A tyrosine offers a binder both a ring to lean against and a hydroxyl for hydrogen bonding. One sits on the sheet of our target, a cupin domain-containing protein from an unclassified Synechococcus, and facing it is a helical minibinder of 77 residues. Every structure and binding outcome here is a computed prediction, and none has been measured.

Target: MEEKPLVEGGDAPAFWGTDPLPPGGMSFMRMDKGWAWDWHNAPSLDFLYVLEGAFQISVGAECMVEARVFKPGDLFAFDDPCGRGHRAEALEECCLLHIDGLR

Starting binder: SIYSVLKRMFSEEEYKEGVEVVVSQLKELGVEVDIEDDEELQSAVTKLAVKLEREGNYEIAISALAYLLFSLYPGEN

The two are predicted to dock like this:
Amino acid sequence: MEEKPLVEGGDAPAFWGTDPLPPGGMSFMRMDKGWAWDWHNAPSLDFLYVLEGAFQISVGAECMVEARVFKPGDLFAFDDPCGRGHRAEALEECCLLHIDGLR
Amino acid sequence: SIYSVLKRMFSEEEYKEGVEVVVSQLKELGVEVDIEDDEELQSAVTKLAVKLEREGNYEIAISALAYLLFSLYPGEN
């Protein structure tokens, strides 16, 4: 589990998560408002379920970035092992459930 | 699909434990939910899971969420 955020150009808001918990490979992630993870890829299929907050995922080419905000109750997945990937940002204090789908 | 992942992670017994967790926790909180109404169930269990996570009751929270996710994303052909 990533224990510290990677935030370009500034102080990182707190990020923490649990190790994968029984049953299965699920873990909780919690971030302060403003936490961000710069553009990166998902090496395998991951599902995320938003428990609390507003979590933004940005995708697309450098000049044509599209962003979506996910809210409590939303389930989404990453399947971008190559290319620019995606950028993540917590617009509010967030709690997410991470589900590792391809292990 | 998410269903395929959930089936790999959770046994039938673990799903049944999730049902028991949701029923008992909502009863303790005095919250009545129509478990056949997907929107009511999703809202109640999502809020319950946040409460449990904040209390450090992670395994209980995951059990509740497993039940919810199986309920919302039933098997696919």

All mutations are in the binder. Each mutant is compared with the parent, the best design so far, and its mutations carry forward only if it is predicted to bind better.

## Mutant 1

Q: Is the M9Y, T46Y, A61K mutant predicted to bind less or more avidly than the parent?

A: Far less avidly, with no reliable placement on the target. In the parent, Met9 lies against the target's Gly24, Gly25, Met26 and Ile99, Thr46 hydrogen-bonds to its Tyr49, and Ala61 meets its Phe28. All three replacements are larger, so crowding is plausible.

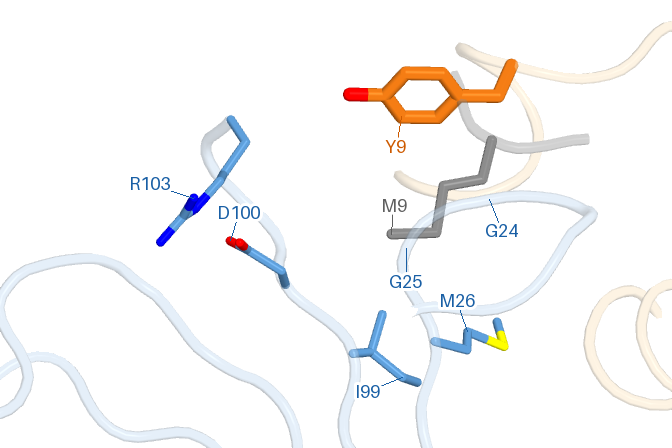
M9Y overlaid on the parent's pose near the target's Gly24, Met26 and Ile99, with the old side chain gray, the new one orange and target residues blue. Here and below, any dashes link polar atoms that lie close in one sampled model; the text counts only contacts that most of the models share.

## Mutant 2

Q: How do V50S and Y58V look for binding?

A: Unremarkable, with predicted binding about unchanged. Ser50 gives up the target's Leu51 but gains a hydrogen bond to its Glu52. Val58 keeps the target's Thr18 and Phe28 while losing Leu21. The new bond may offset the lost nonpolar contact.

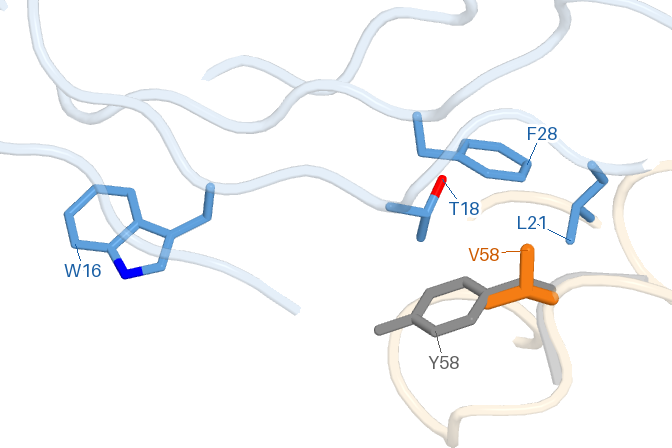
Y58V beside the target's Trp16, Thr18, Leu21 and Phe28.

## Mutant 3

Q: Are F10Y and Q42H an upgrade?

A: No, a predicted downgrade. Tyr10 meets the target's Pro23 and Met26 as phenylalanine does. His42 keeps glutamine's hydrogen bond to the target's Tyr49 but loses the one to the Gly73 backbone, perhaps because a rigid ring cannot reach both.

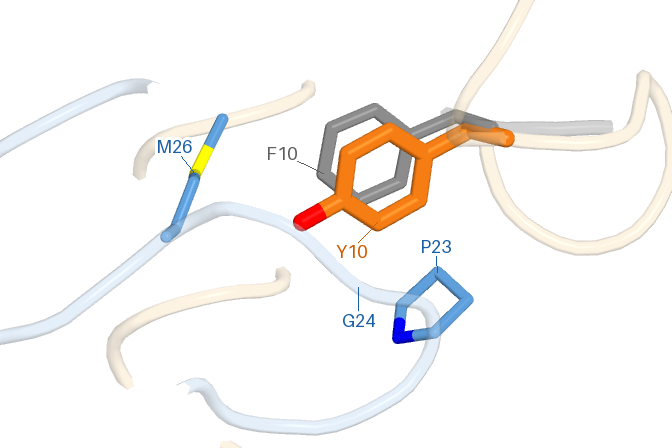
F10Y beside the target's Pro23, Gly24 and Met26.

## Mutant 4

Q: Is complex formation favored or disfavored by R8L, M9Q and L68F?

A: Strongly disfavored, the prediction says. Leu8 cannot make arginine's hydrogen bonds to the backbone of the target's Gly101 and Arg103. Polar Gln9 retains only the target's Gly24, abandoning Gly25, Met26 and Ile99. Phe68 makes fuller contact with the target's Tyr49, apparently too little compensation.

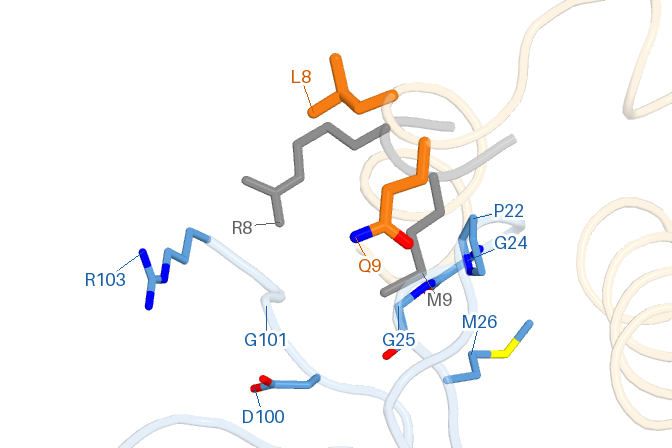
M9Q and R8L near the target's Gly24, Met26, Gly101 and Arg103.

## Mutant 5

Q: How does the Q42L, A49V, A61K mutant compare with the parent in predicted affinity?

A: It falls far short, and its position is uncertain. Leucine cannot supply Gln42's hydrogen bonds, while valine and lysine enlarge alanines near the target's Leu51 and Phe28. A61K has now appeared in two heavy losses, though never alone.

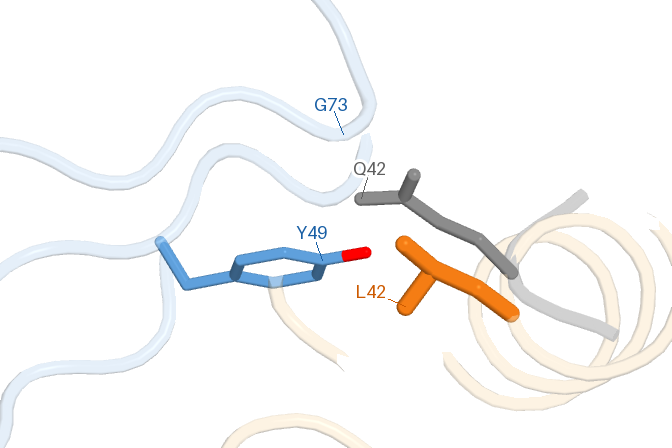
Q42L overlaid on the parent's pose beside the target's Tyr49 and Gly73.

## Mutant 6

Q: Should we expect R8K and R54K to make binding less or more avid?

A: About equally avid, by prediction. Lys54 preserves the salt bridge to the target's Glu52, still near the like charge of its Arg30. Lys8 loses arginine's hydrogen bonds to the target backbone, which suggests they are dispensable and turns suspicion in mutant 4 toward M9Q or L68F.

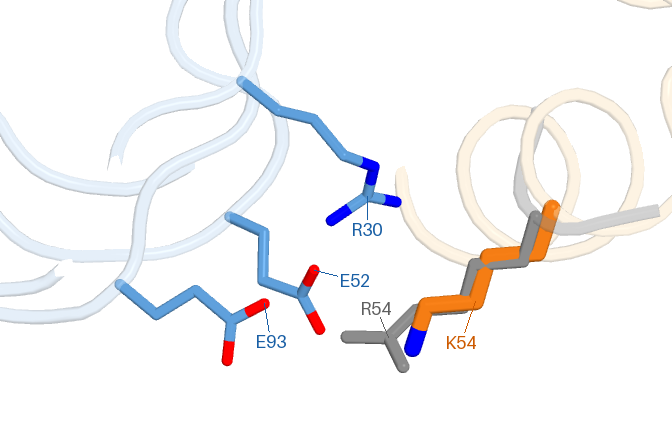
R54K beside the target's Arg30, Glu52 and Glu93.

## Mutant 7

Q: What is the outlook for binding with L6Q and E59D?

A: Poor; predicted binding deteriorates. Leu6 only grazes the target's Met26, and Gln6 makes no lasting contact. The shorter Asp59 loses the target's Pro22. The binder shifts and its first helix loses contacts, possibly because Leu6 helps hold that helix in place.

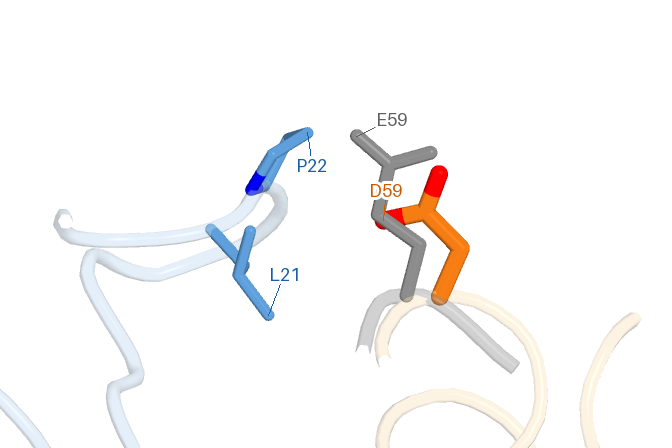
E59D beside the target's Leu21 and Pro22.

## Mutant 8

Q: Would you call E53K with L65V an upgrade?

A: No, more of a predicted sidegrade. Lys53 exchanges a salt bridge with the target's Arg30 for one with its Glu3, while still touching Phe28 and Cys95. Val65 loses the target's Phe28 and Leu51, keeps Leu97 and reaches Tyr49. The binder's Gln42 loses its bond to that tyrosine, but gains and losses seem to balance.

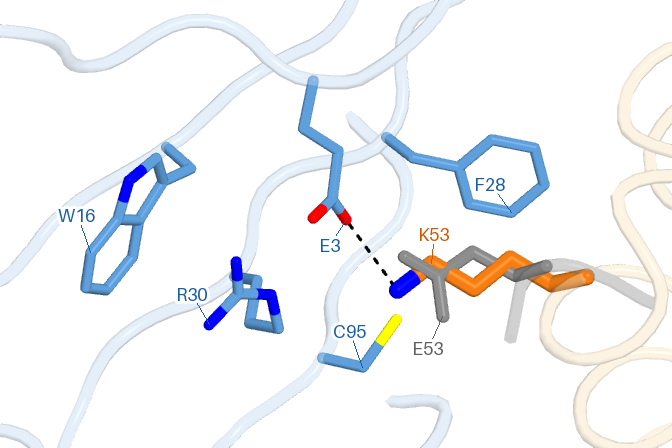
E53K among the target's Glu3, Phe28, Arg30 and Cys95.

## Mutant 9

Q: Do L6Q and Y73V favor or disfavor the complex?

A: They strongly disfavor it in the model. Gln6 again has no lasting contact, and Val73 loses the target's Leu75, which the tyrosine covers. The binder shifts, as in the other L6Q mutant, and losing the ring may deepen the damage.

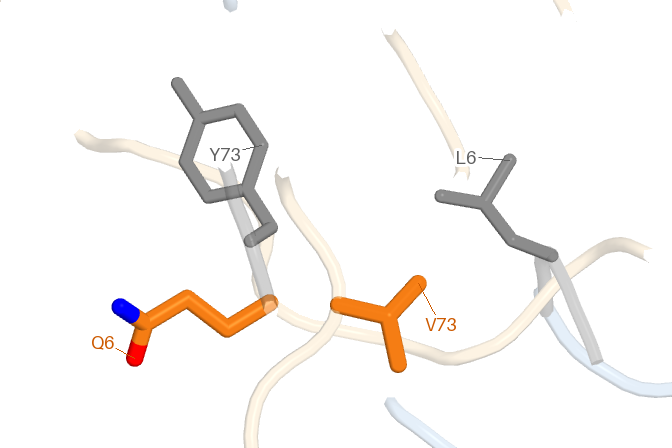
L6Q and Y73V, with the old binder overlaid on the new pose and no target residue near enough to draw.

## Mutant 10

Q: Where does predicted affinity stand with A49T and E53K?

A: Far below the parent's, with no dependable binding position. E53K is tolerated alongside L65V, so suspicion falls on Thr49. The parent's Ala49 only brushes the target's Leu51, and both mutants with a branched residue here fare badly, suggesting little spare room.

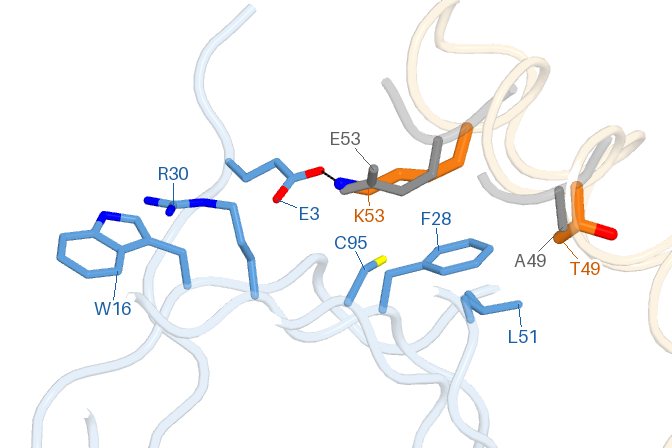
E53K and A49T near the target's Phe28, Arg30, Leu51 and Cys95.

## Mutant 11

Q: Is binding predicted to be less or more avid with L6Y and L65W?

A: Far less avid, and the model cannot settle on a complex. The parent's Leu65 nestles among the target's Phe28, Leu51 and Leu97. A site that accepts valine may be too tight for tryptophan, although Tyr6 adds bulk too and could share the blame.

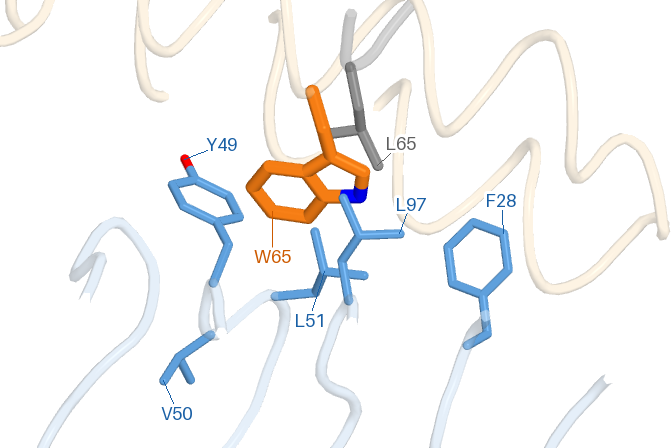
L65W overlaid on the parent's pose among the target's Phe28, Tyr49, Leu51 and Leu97.

## Mutant 12

Q: How do R8I and A66I look for binding?

A: Promising: predicted binding improves, and this becomes the parent. Ile8 gives up arginine's hydrogen bonds, while Ile66 reaches the target's Pro23 and Met26, where alanine makes no lasting contact. The binder's Tyr3 also takes over from Ile2 against the target's Phe47 and Leu75. Added nonpolar contact is a likely explanation, though neither mutation is tested alone.

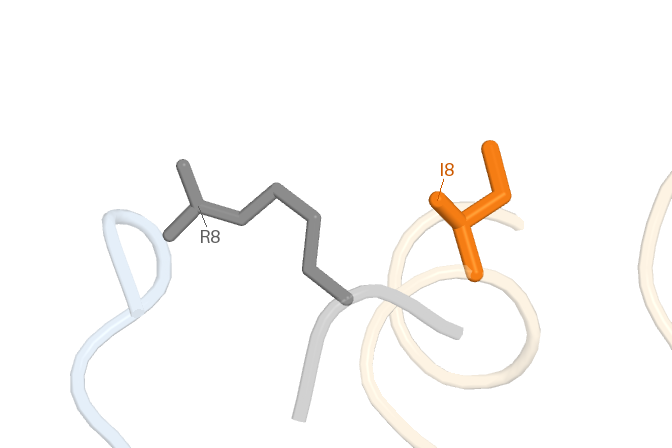
R8I, with the old binder overlaid on the new pose and no target residue near enough to draw.

## Mutant 13

Q: Do E14F and Y73F amount to an upgrade?

A: No, they are a predicted downgrade. Phe14 still touches the target's Pro23 but cannot form glutamate's salt bridge with its Arg103, a plausible cost. Phe73 keeps the target's Leu75, while the binder's Tyr3 loses its contacts.

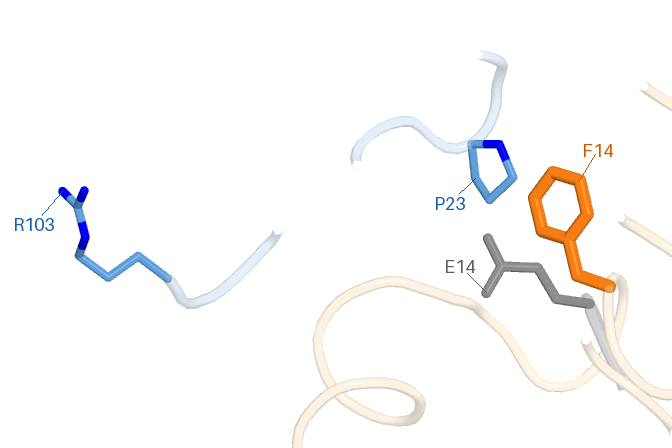
E14F beside the target's Pro23 and Arg103.

## Mutant 14

Q: Is complex formation helped or hindered by F10I, V50A and Y73F?

A: Hindered, according to the prediction. Ile10 trades the target's Met26 for Pro23, and Ala50 loses the target's Leu51 without the hydrogen bond serine offers. Phe73 holds its contact, but the binder's Tyr3 again disengages, so the missing hydroxyl may matter indirectly.

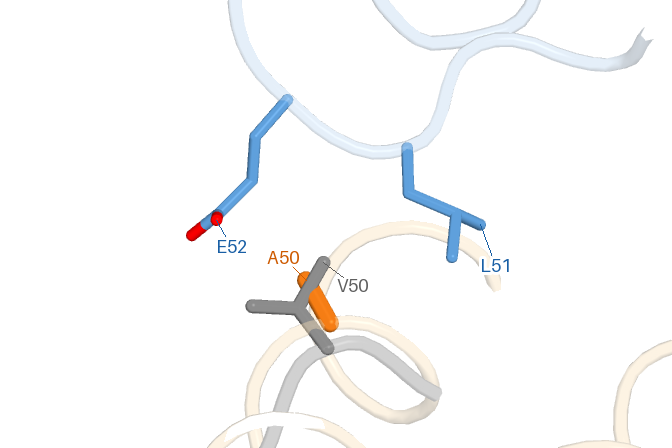
V50A beside the target's Leu51 and Glu52.

## Mutant 15

Q: How does the I2V, V23R mutant compare in predicted affinity?

A: It matches the parent closely. Val2 keeps the target's Leu45 and adds Phe47, a conservative exchange on a nonpolar patch. The binder's residue 23 stays clear of the target as either valine or arginine.

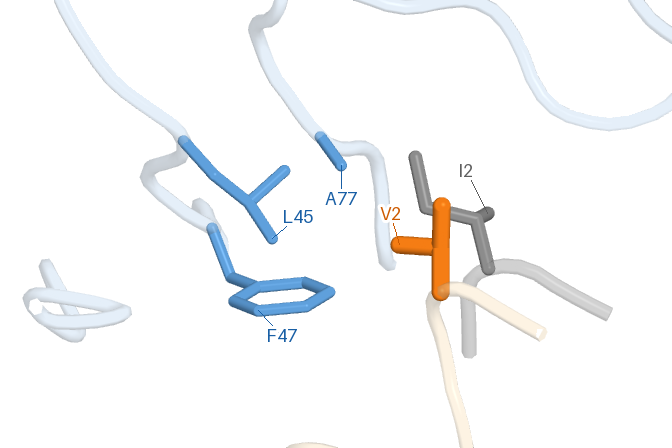
I2V beside the target's Leu45, Phe47 and Ala77.

## Mutant 16

Q: Is the E59M, F70M, E76D mutant expected to bind less or more avidly?

A: More avidly, by prediction, so it becomes the parent. Met59 meets the target's Pro22 as glutamate does, and an uncharged chain may suit that nonpolar ring better. The binder's Tyr58 gains the target's Trp16. Binder positions 70 and 76 have no lasting contact before or after, so contacts cannot explain their share.

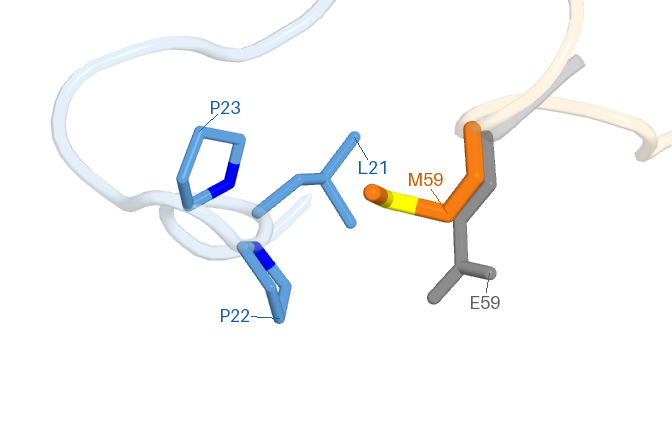
E59M beside the target's Leu21, Pro22 and Pro23.

## Mutant 17

Q: What is the outlook with Y3L, V5I and R54T?

A: Very poor; predicted binding deteriorates sharply, with no trustworthy placement. The mutations remove Tyr3's ring from the target's Phe47 and Leu75, enlarge Val5 against its Leu45 and Phe47, and take away the charge that pairs with its Glu52. Any of these could contribute.

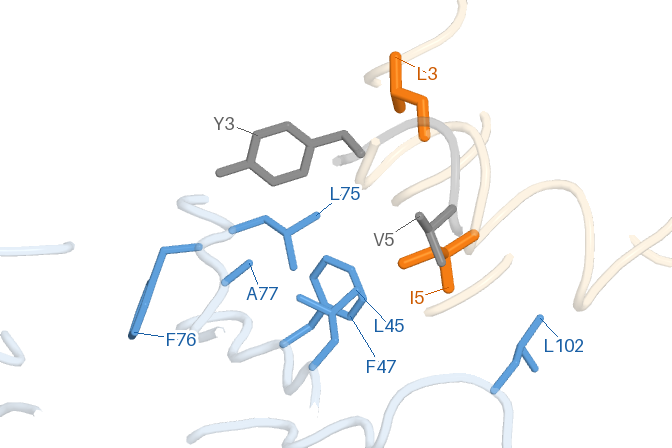
V5I and Y3L near the target's Leu45, Phe47 and Leu75.

## Mutant 18

Q: Is the Y3A, F10A, Y58R mutant an upgrade?

A: No, a predicted downgrade. Ala3 loses the target's Phe47 and Leu75, and Ala10 loses its Met26 and Arg103. Arg58 hydrogen-bonds to the backbone of the target's Met1 and keeps Thr18 and Phe28, but gives up Trp16 and Leu21. That bond probably cannot repay the loss of three aromatic rings.

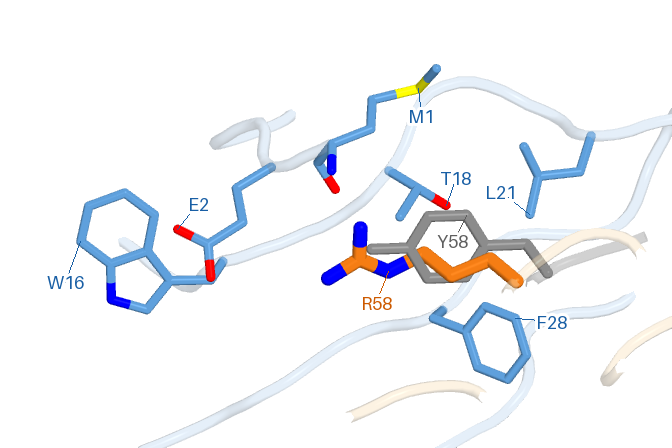
Y58R among the target's Met1, Trp16, Thr18, Leu21 and Phe28.

## What the target wants

The best design is mutant 16, which carries R8I, E59M, A66I, F70M and E76D. It is predicted to bind better than the starting design, with a confidently modelled interface.

Final binder: SIYSVLKIMFSEEEYKEGVEVVVSQLKELGVEVDIEDDEELQSAVTKLAVKLEREGNYMIAISALIYLLMSLYPGDN

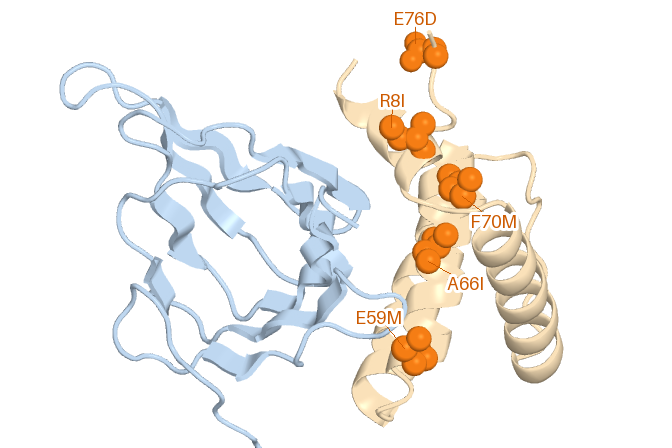
The whole final complex, with the target pale blue, the binder pale orange and side chains that differ from the start as orange spheres.

The predictions favor broad nonpolar coverage, although mutations made in groups leave each position's role an inference. The binder's Tyr58, Ala61, Ile62 and Leu65 surround the target's Phe28, while Ile66 and Met59 reach its Met26 and Pro22. Along the binder's first helix and the following loop, they favor rings at 3 and 10 and nonpolar chains at 5, 6 and 9, covering the target's Leu45, Phe47, Leu75, Met26 and Ile99. Tyrosine is preferred at binder position 73, against the target's Leu75.

The favored polar contacts are hydrogen bonds from the binder's Gln42 and Thr46 to the target's Tyr49, an acid at 14 for its Arg103, and a base at 54 for its Glu52. Binder positions 2, 8, 23 and 53 appear more forgiving. The predictions argue against enlarging the binder's Ala49 or Ala61, placing large rings at 46 or 65, or putting glutamine at 6 or 9.